Tuning a nanobody against an HNH endonuclease

The target is an HNH endonuclease from Pseudomonadota: MLRASHAKPWAECANDAERLDAFNGFLLVANLDALFDRFLISFDDTGHLMTSPRLSAGDLQGLGIQPGMRLRWLAREHLHYLQWHRERFLLAS

The starting nanobody, numbered sequentially along its chain, is: QVQLQESGGGLVQAGGSLRLTCALSERSDSIRYLGWFRQPPGKEREFVASLKVSDGITHYTDSVKGRFTISRDNAENTLYLQMNSLKTEDTAVYYCAALDFNRDSGYGYWKYWGQGTQVTVSS

A model of the two together, with the target as the first chain:
Amino acid sequence: MLRASHAKPWAECANDAERLDAFNGFLLVANLDALFDRFLISFDDTGHLMTSPRLSAGDLQGLGIQPGMRLRWLAREHLHYLQWHRERFLLAS
Amino acid sequence: QVQLQESGGGLVQAGGSLRLTCALSERSDSIRYLGWFRQPPGKEREFVASLKVSDGITHYTDSVKGRFTISRDNAENTLYLQMNSLKTEDTAVYYCAALDFNRDSGYGYWKYWGQGTQVTVSS
Repeated sequence: MLRASHAKPWAECANDAERLDAFNGFLLVANLDALFDRFLISFDDTGHLMTSPRLSAGDLQGLGIQPGMRLRWLAREHLHYLQWHRERFLLAS
Repeated sequence: QVQLQESGGGLVQAGGSLRLTCALSERSDSIRYLGWFRQPPGKEREFVASLKVSDGITHYTDSVKGRFTISRDNAENTLYLQMNSLKTEDTAVYYCAALDFNRDSGYGYWKYWGQGTQVTVSS
């Protein structure tokens, strides 16, 4: 992950091309990255996108979310960080 | 189409207990989390508790930890919220909800909601 605001742990892992490829799709949609930093989205333990009830239907439509969107690769180092993020996402829901 | 129906709300004195029940109309393998939210008077709806369907791991907002317990009865397809040591700030409309993994869109969201049950805690 190249974005500094939520990527301090992930930036340490971002030089893995397979992990970067999974996050490149995520990074290329700047609105998703901003939502992730605000805990309005997260991912389950299989890498599938989860969204907060605080997002309206119009917000979701504007995100360009595609069927089957997910992190394509989750390194073991990322699973702990992702779990940490998901717990905060659930609490901020 | 899953429908959720809450019951068990009412008026209770501070320090008392209530048990909320949420009946789910059908099972769905795409539901990944079950949860309770509440909307206090004049405030936005807020998260209370969740239960992960696959392994039963629970999460609670800080203000209810140690007082509220989320649980489910898989055989009856029912979600519960046991609320103990109730405080006046727990007064709210309580909603049960289910986070569904929508196969068509490919993402999970809180798709199914009940209509809510009123809990009023008097001092």

All structures and binding effects described here are computed rather than measured.

The first trial is F101K, and the predicted binding verdict is strongly unfavorable. In the starting design, Phe101 in the binder's CDR3 loop rests against the target's His48. With lysine there, the model cannot place the binder with confidence. A flexible, charged chain is probably a poor substitute for a flat ring beside that histidine. The starting design remains the incumbent, the best so far and the base for the next mutation.

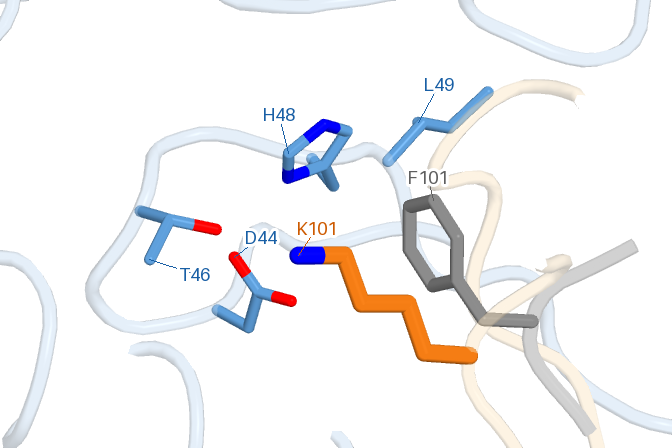
F101K, with the old side chain in gray, the new one in orange, and target residues Asp44, Thr46, His48 and Leu49 in blue. Throughout, dashed lines are the polar contacts of just the one model drawn; the discussion ignores those that don't recur across predictions.

For binding to the target, Y109I is predicted to be harmful. Tyr109, also in CDR3, only grazes the target's Thr51, yet the isoleucine variant has no reliable docked structure and is dropped. So faint a contact does not explain the loss. The ring may help support the loop in a way that a branched aliphatic side chain cannot.

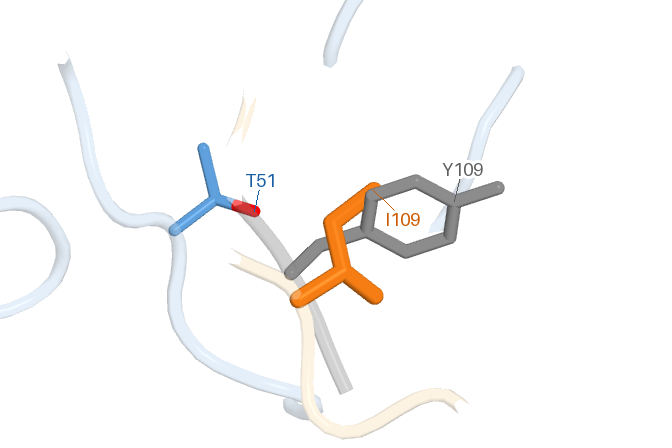
Y109I beside the target's Thr51.

Bearing the G106K mutation, the binder is expected to bind much less strongly. Gly106 in CDR3 lightly touches the target's His48, Gly68 and Met69, and no trustworthy arrangement emerges once it becomes lysine. The mutation adds both bulk and positive charge where there was no side chain, and this trial alone cannot separate the two.

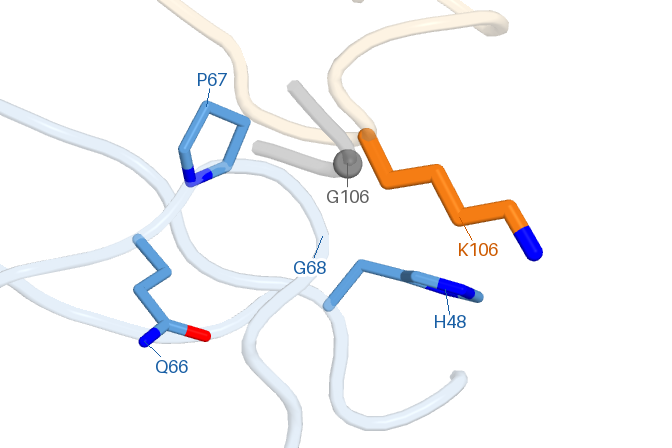
G106K with target residues His48, Gln66, Pro67 and Gly68.

The D104G change seems to hurt predicted binding. Asp104 sits in CDR3 at the fringe of the interface, just brushing the target's Pro67, and the glycine variant cannot be positioned reliably. Glycine removes a negative charge and loosens the backbone. Either could matter more than the slight contact itself.

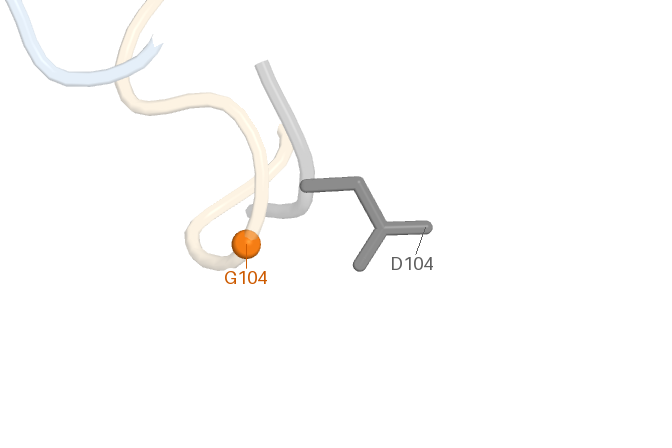
D104G on the binder, with no target residue near enough to draw.

The model says D104Q weakens the interface as well. Glutamine keeps a polar side chain where aspartate skims the target's Pro67, but the complex again becomes uncertain. Both replacements remove the negative charge, which makes charge a plausible common cause, although Asp104 shows no salt bridge to the target. The aspartate stays.

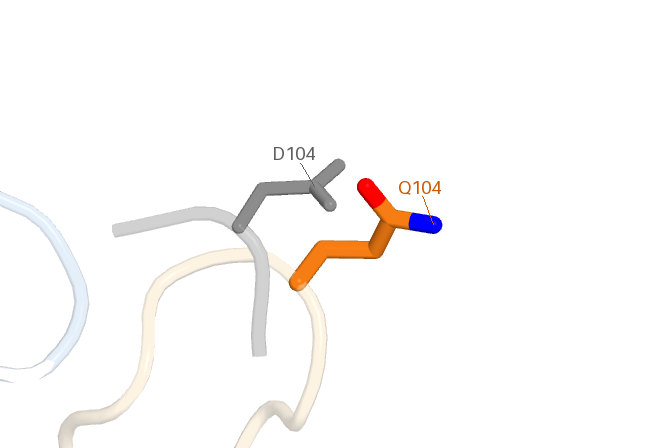
D104Q in close-up, with no target residue within drawing range.

Looking at G106Y, the computed verdict is unfavorable. The glycine's light contacts with the target's His48, Gly68 and Met69 give way to a complex the model cannot resolve. Tyrosine is uncharged, so its size may be the difficulty this close to the target's loop around Gly68. The starting design is still the incumbent.

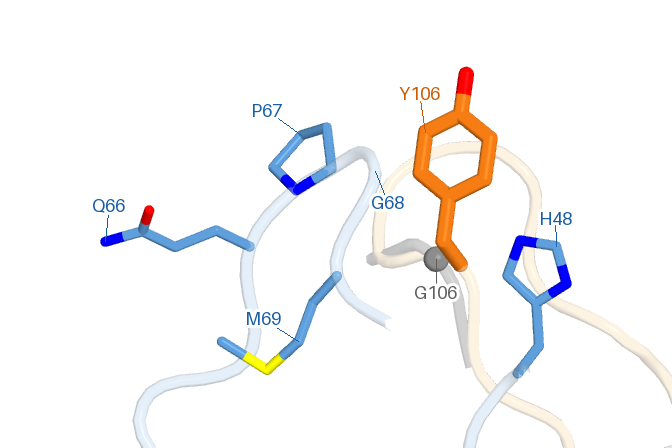
G106Y among target residues His48, Gln66, Pro67, Gly68 and Met69.

For predicted binding, G106D is beneficial, and this variant becomes the incumbent. Asp106 makes only glancing contact with the target's Pro67 and Gly68, in place of the glycine's equally faint contacts. Elsewhere, the binder's Phe101 gains packing against target residues Asp44 and Met50. The position can evidently take a side chain, and a short acidic one may help by settling the loop into a better fit.

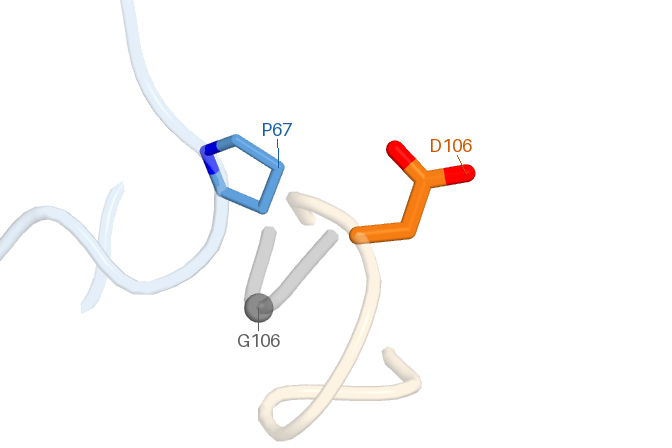
G106D near the target's Pro67, with the old binder overlaid on the new pose.

With the D106N mutation, the binder is predicted to hold the target far more weakly than the incumbent does. Asparagine is nearly the same shape as the aspartate that brushes the target's Pro67 and Gly68, yet it yields no dependable binding geometry. This points to negative charge as the useful feature, which also fits the lysine and tyrosine results. The contacts reveal no charged partner, so that remains an inference. Asp106 is kept.

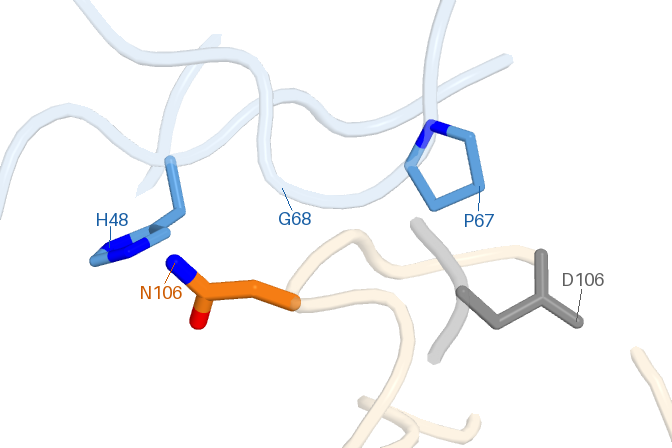
D106N overlaid on the earlier design's pose, with target residues His48, Pro67 and Gly68.

The H59T change appears to help in the model, and it joins G106D in the incumbent. His59 in CDR2 lies against Glu87 on a target helix, whereas threonine packs against Leu91, one turn farther along. Threonine's small, branched side chain carries a methyl group, which plausibly suits that leucine better than a polar imidazole ring does.

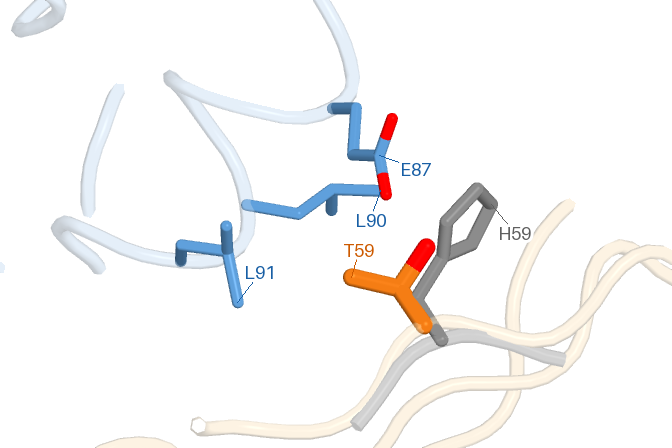
H59T facing target residues Glu87, Leu90 and Leu91.

According to the model, G108A greatly weakens the interface. Gly108 in CDR3 forms backbone-to-backbone hydrogen bonds with Leu49 and Thr51 on a target strand, much as neighboring strands pair in a sheet. With alanine, the binder has no convincing placement. Alanine has the same backbone groups to offer, so the contacts do not explain why one added methyl costs so much. The incumbent stands.

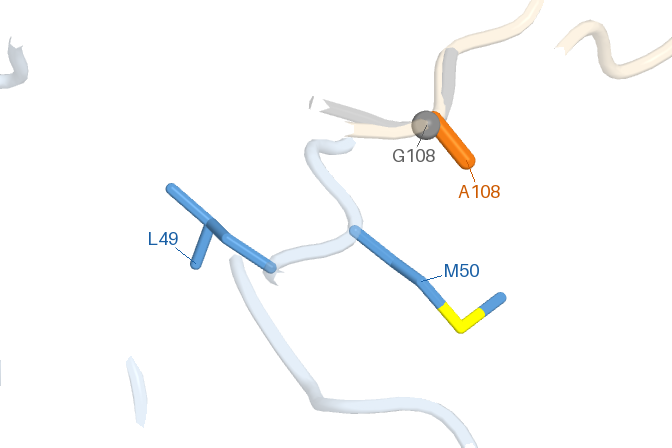
G108A alongside the target's Leu49 and Met50.

For T59I, the predicted verdict is neutral. Isoleucine keeps threonine's contact with the target's Leu91 and also reaches Glu87, while the binder's framework residue Phe47 loses its backbone hydrogen bond to the target's Ser93. The gain and loss may cancel. Threonine stays, though its hydroxyl looks dispensable.

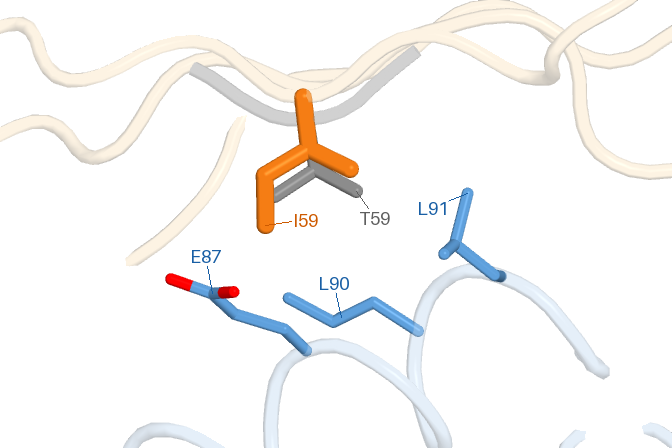
T59I with Glu87, Leu90 and Leu91 of the target.

As far as computed binding goes, R103Y is inconsequential. Arg103 in CDR3 has no consistent contact with the target, and tyrosine gains one by leaning on the target's His48. That histidine already has a partner in the binder's Phe101, so a second ring here may add little. The mutation is not carried forward.

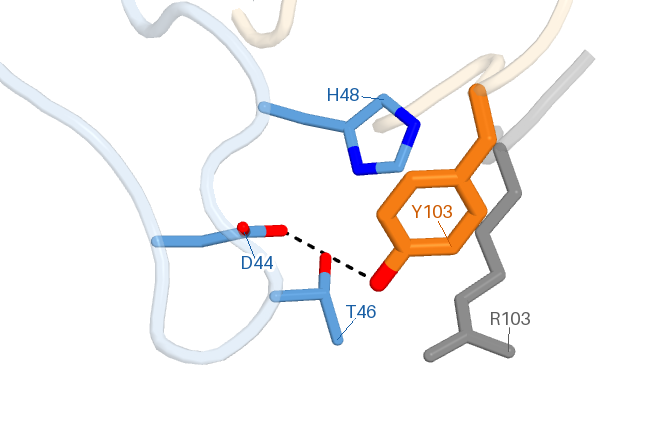
R103Y near target residues Asp44, Thr46 and His48.

Carrying T59R, the binder is expected to bind far less strongly. Arginine might look like a good match for the target's nearby Glu87, but threonine's packing against Leu91 is replaced by an uncertain complex. Since threonine and isoleucine do about equally well and histidine does less well, the site seems to prefer a compact, branched group to a long, charged one. Thr59 remains.

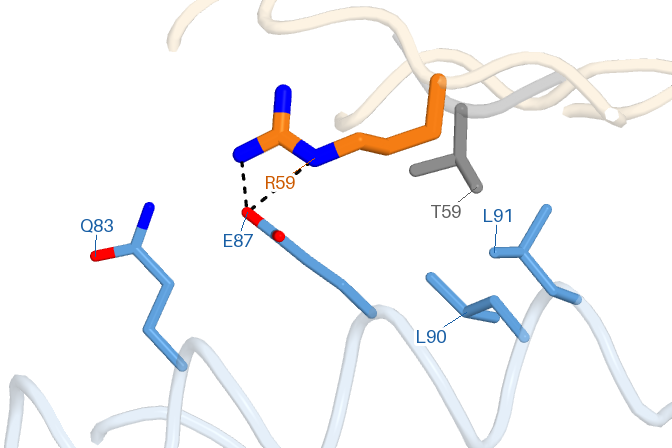
T59R opposite target residues Gln83, Glu87, Leu90 and Leu91.

The G108Y change seems to improve predicted binding, and it enters the incumbent. Tyr108 preserves the backbone pairing with the target's Leu49 and Thr51 and makes a further backbone hydrogen bond to Thr51. Its ring also packs against the target's His48 and Met50, while the binder's Phe101 gives up its contacts with Asp44 and Met50. The alanine result therefore did not mean that glycine is required. Perhaps losing glycine has a cost that a ring can repay through packing and a methyl cannot.

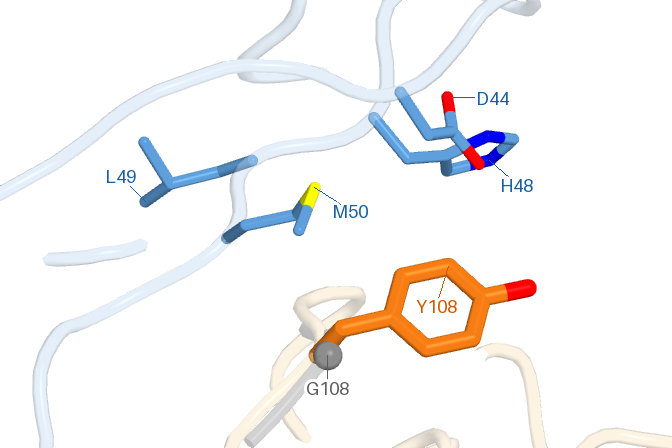
G108Y with target residues Asp44, His48, Leu49 and Met50.

The model says R32Y strengthens the interface, so it too is kept. Arg32 in CDR1 forms a salt bridge with the target's Asp44. Tyrosine instead packs against Asp44, Met50 and Arg86 and hydrogen bonds to that arginine. The binder's Tyr108 now touches and hydrogen bonds to Asp44, and its Ser50 meets the target's Leu90. In exchange, binder Tyr33 loses a hydrogen bond to Arg86, and binder Lys52 loses its salt bridge with the target's Asp45. Surface salt bridges compete with water, which may be why broader packing and new hydrogen bonds outweigh them here.

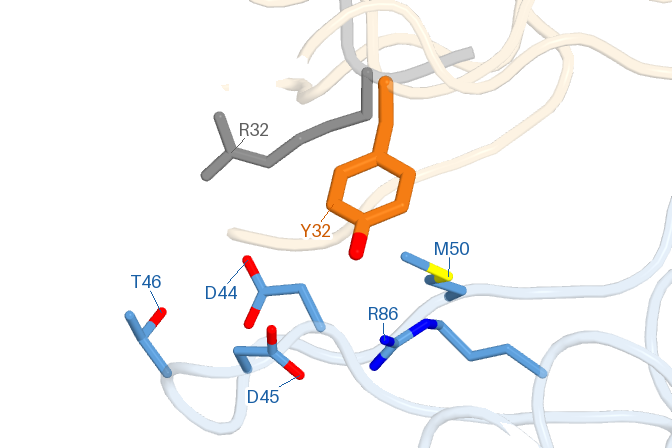
R32Y among target residues Asp44, Asp45, Thr46, Met50 and Arg86.

Turning to S105L, the computed verdict is strongly unfavorable. Ser105 in CDR3 skims the target's Gln66, Pro67 and Gly68, and the leucine variant finds no credible docking arrangement. A larger, greasy side chain may crowd that loop or disturb the binder's own turn, though the faint contacts leave the cause open. Serine stays.

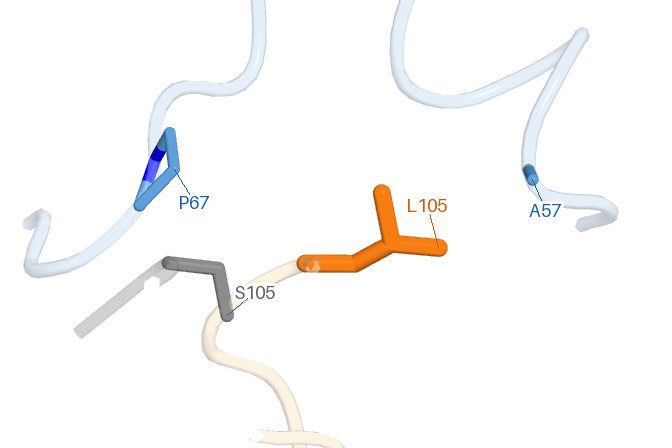
S105L with the target's Ala57 and Pro67.

The best design overall is R32Y+H59T+G106D+G108Y. Its interface is modelled with confidence, and it is predicted to bind far better than the starting nanobody.

Its sequence is: QVQLQESGGGLVQAGGSLRLTCALSERSDSIYYLGWFRQPPGKEREFVASLKVSDGITTYTDSVKGRFTISRDNAENTLYLQMNSLKTEDTAVYYCAALDFNRDSDYYYWKYWGQGTQVTVSS

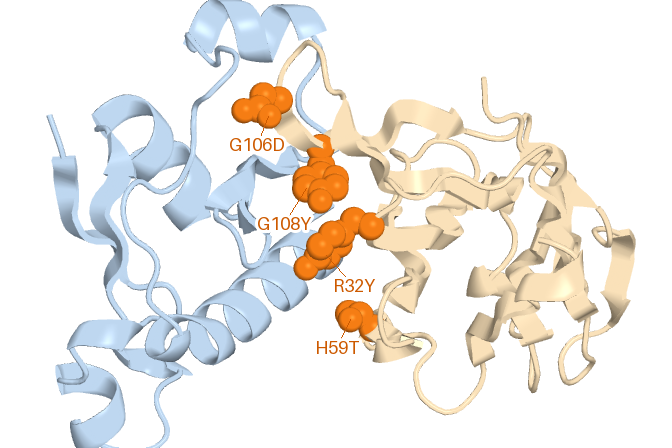
The whole final complex, with the target in pale blue, the binder in pale orange, and the side chains of R32Y+H59T+G106D+G108Y as orange spheres.

The predictions favor a binder that pairs its CDR3 backbone with the target's Leu49 and Thr51 and surrounds that strand with aromatic side chains. Binder Tyr108 supplies the pairing and covers His48 and Met50, Phe101 also rests on His48, and Tyr107 reaches the target's Leu49, Thr51, Leu60 and Ile65. In CDR1, tyrosine is preferred to arginine at position 32, where it spans the target's Asp44, Met50 and Arg86. The binder's Tyr33 and Leu99 add to the packing around Met50.

Against the target helix bearing Leu90 and Leu91, the predictions favor a compact, branched residue at binder position 59, either threonine or isoleucine. The binder's Phe47 shares that patch, its Phe37, Trp110 and Trp113 gather around the target's Pro53, and its Glu44 forms a salt bridge with the target's Arg54. Like Tyr33, Leu99 and Tyr107, these residues are never mutated, so their importance is inferred from contacts alone.

Near the target's Pro67 and Gly68, the model prefers small polar and acidic residues on the binder: aspartate at 104 and 106, with serine between them. It disfavors removing either negative charge, adding bulky side chains at 105 or 106, and placing arginine at 59 or lysine at 101 or 106. Alanine at 108 and isoleucine at 109 are also best avoided. Several of these sensitive positions hardly touch the target, so a light contact does not mean a residue is free to change.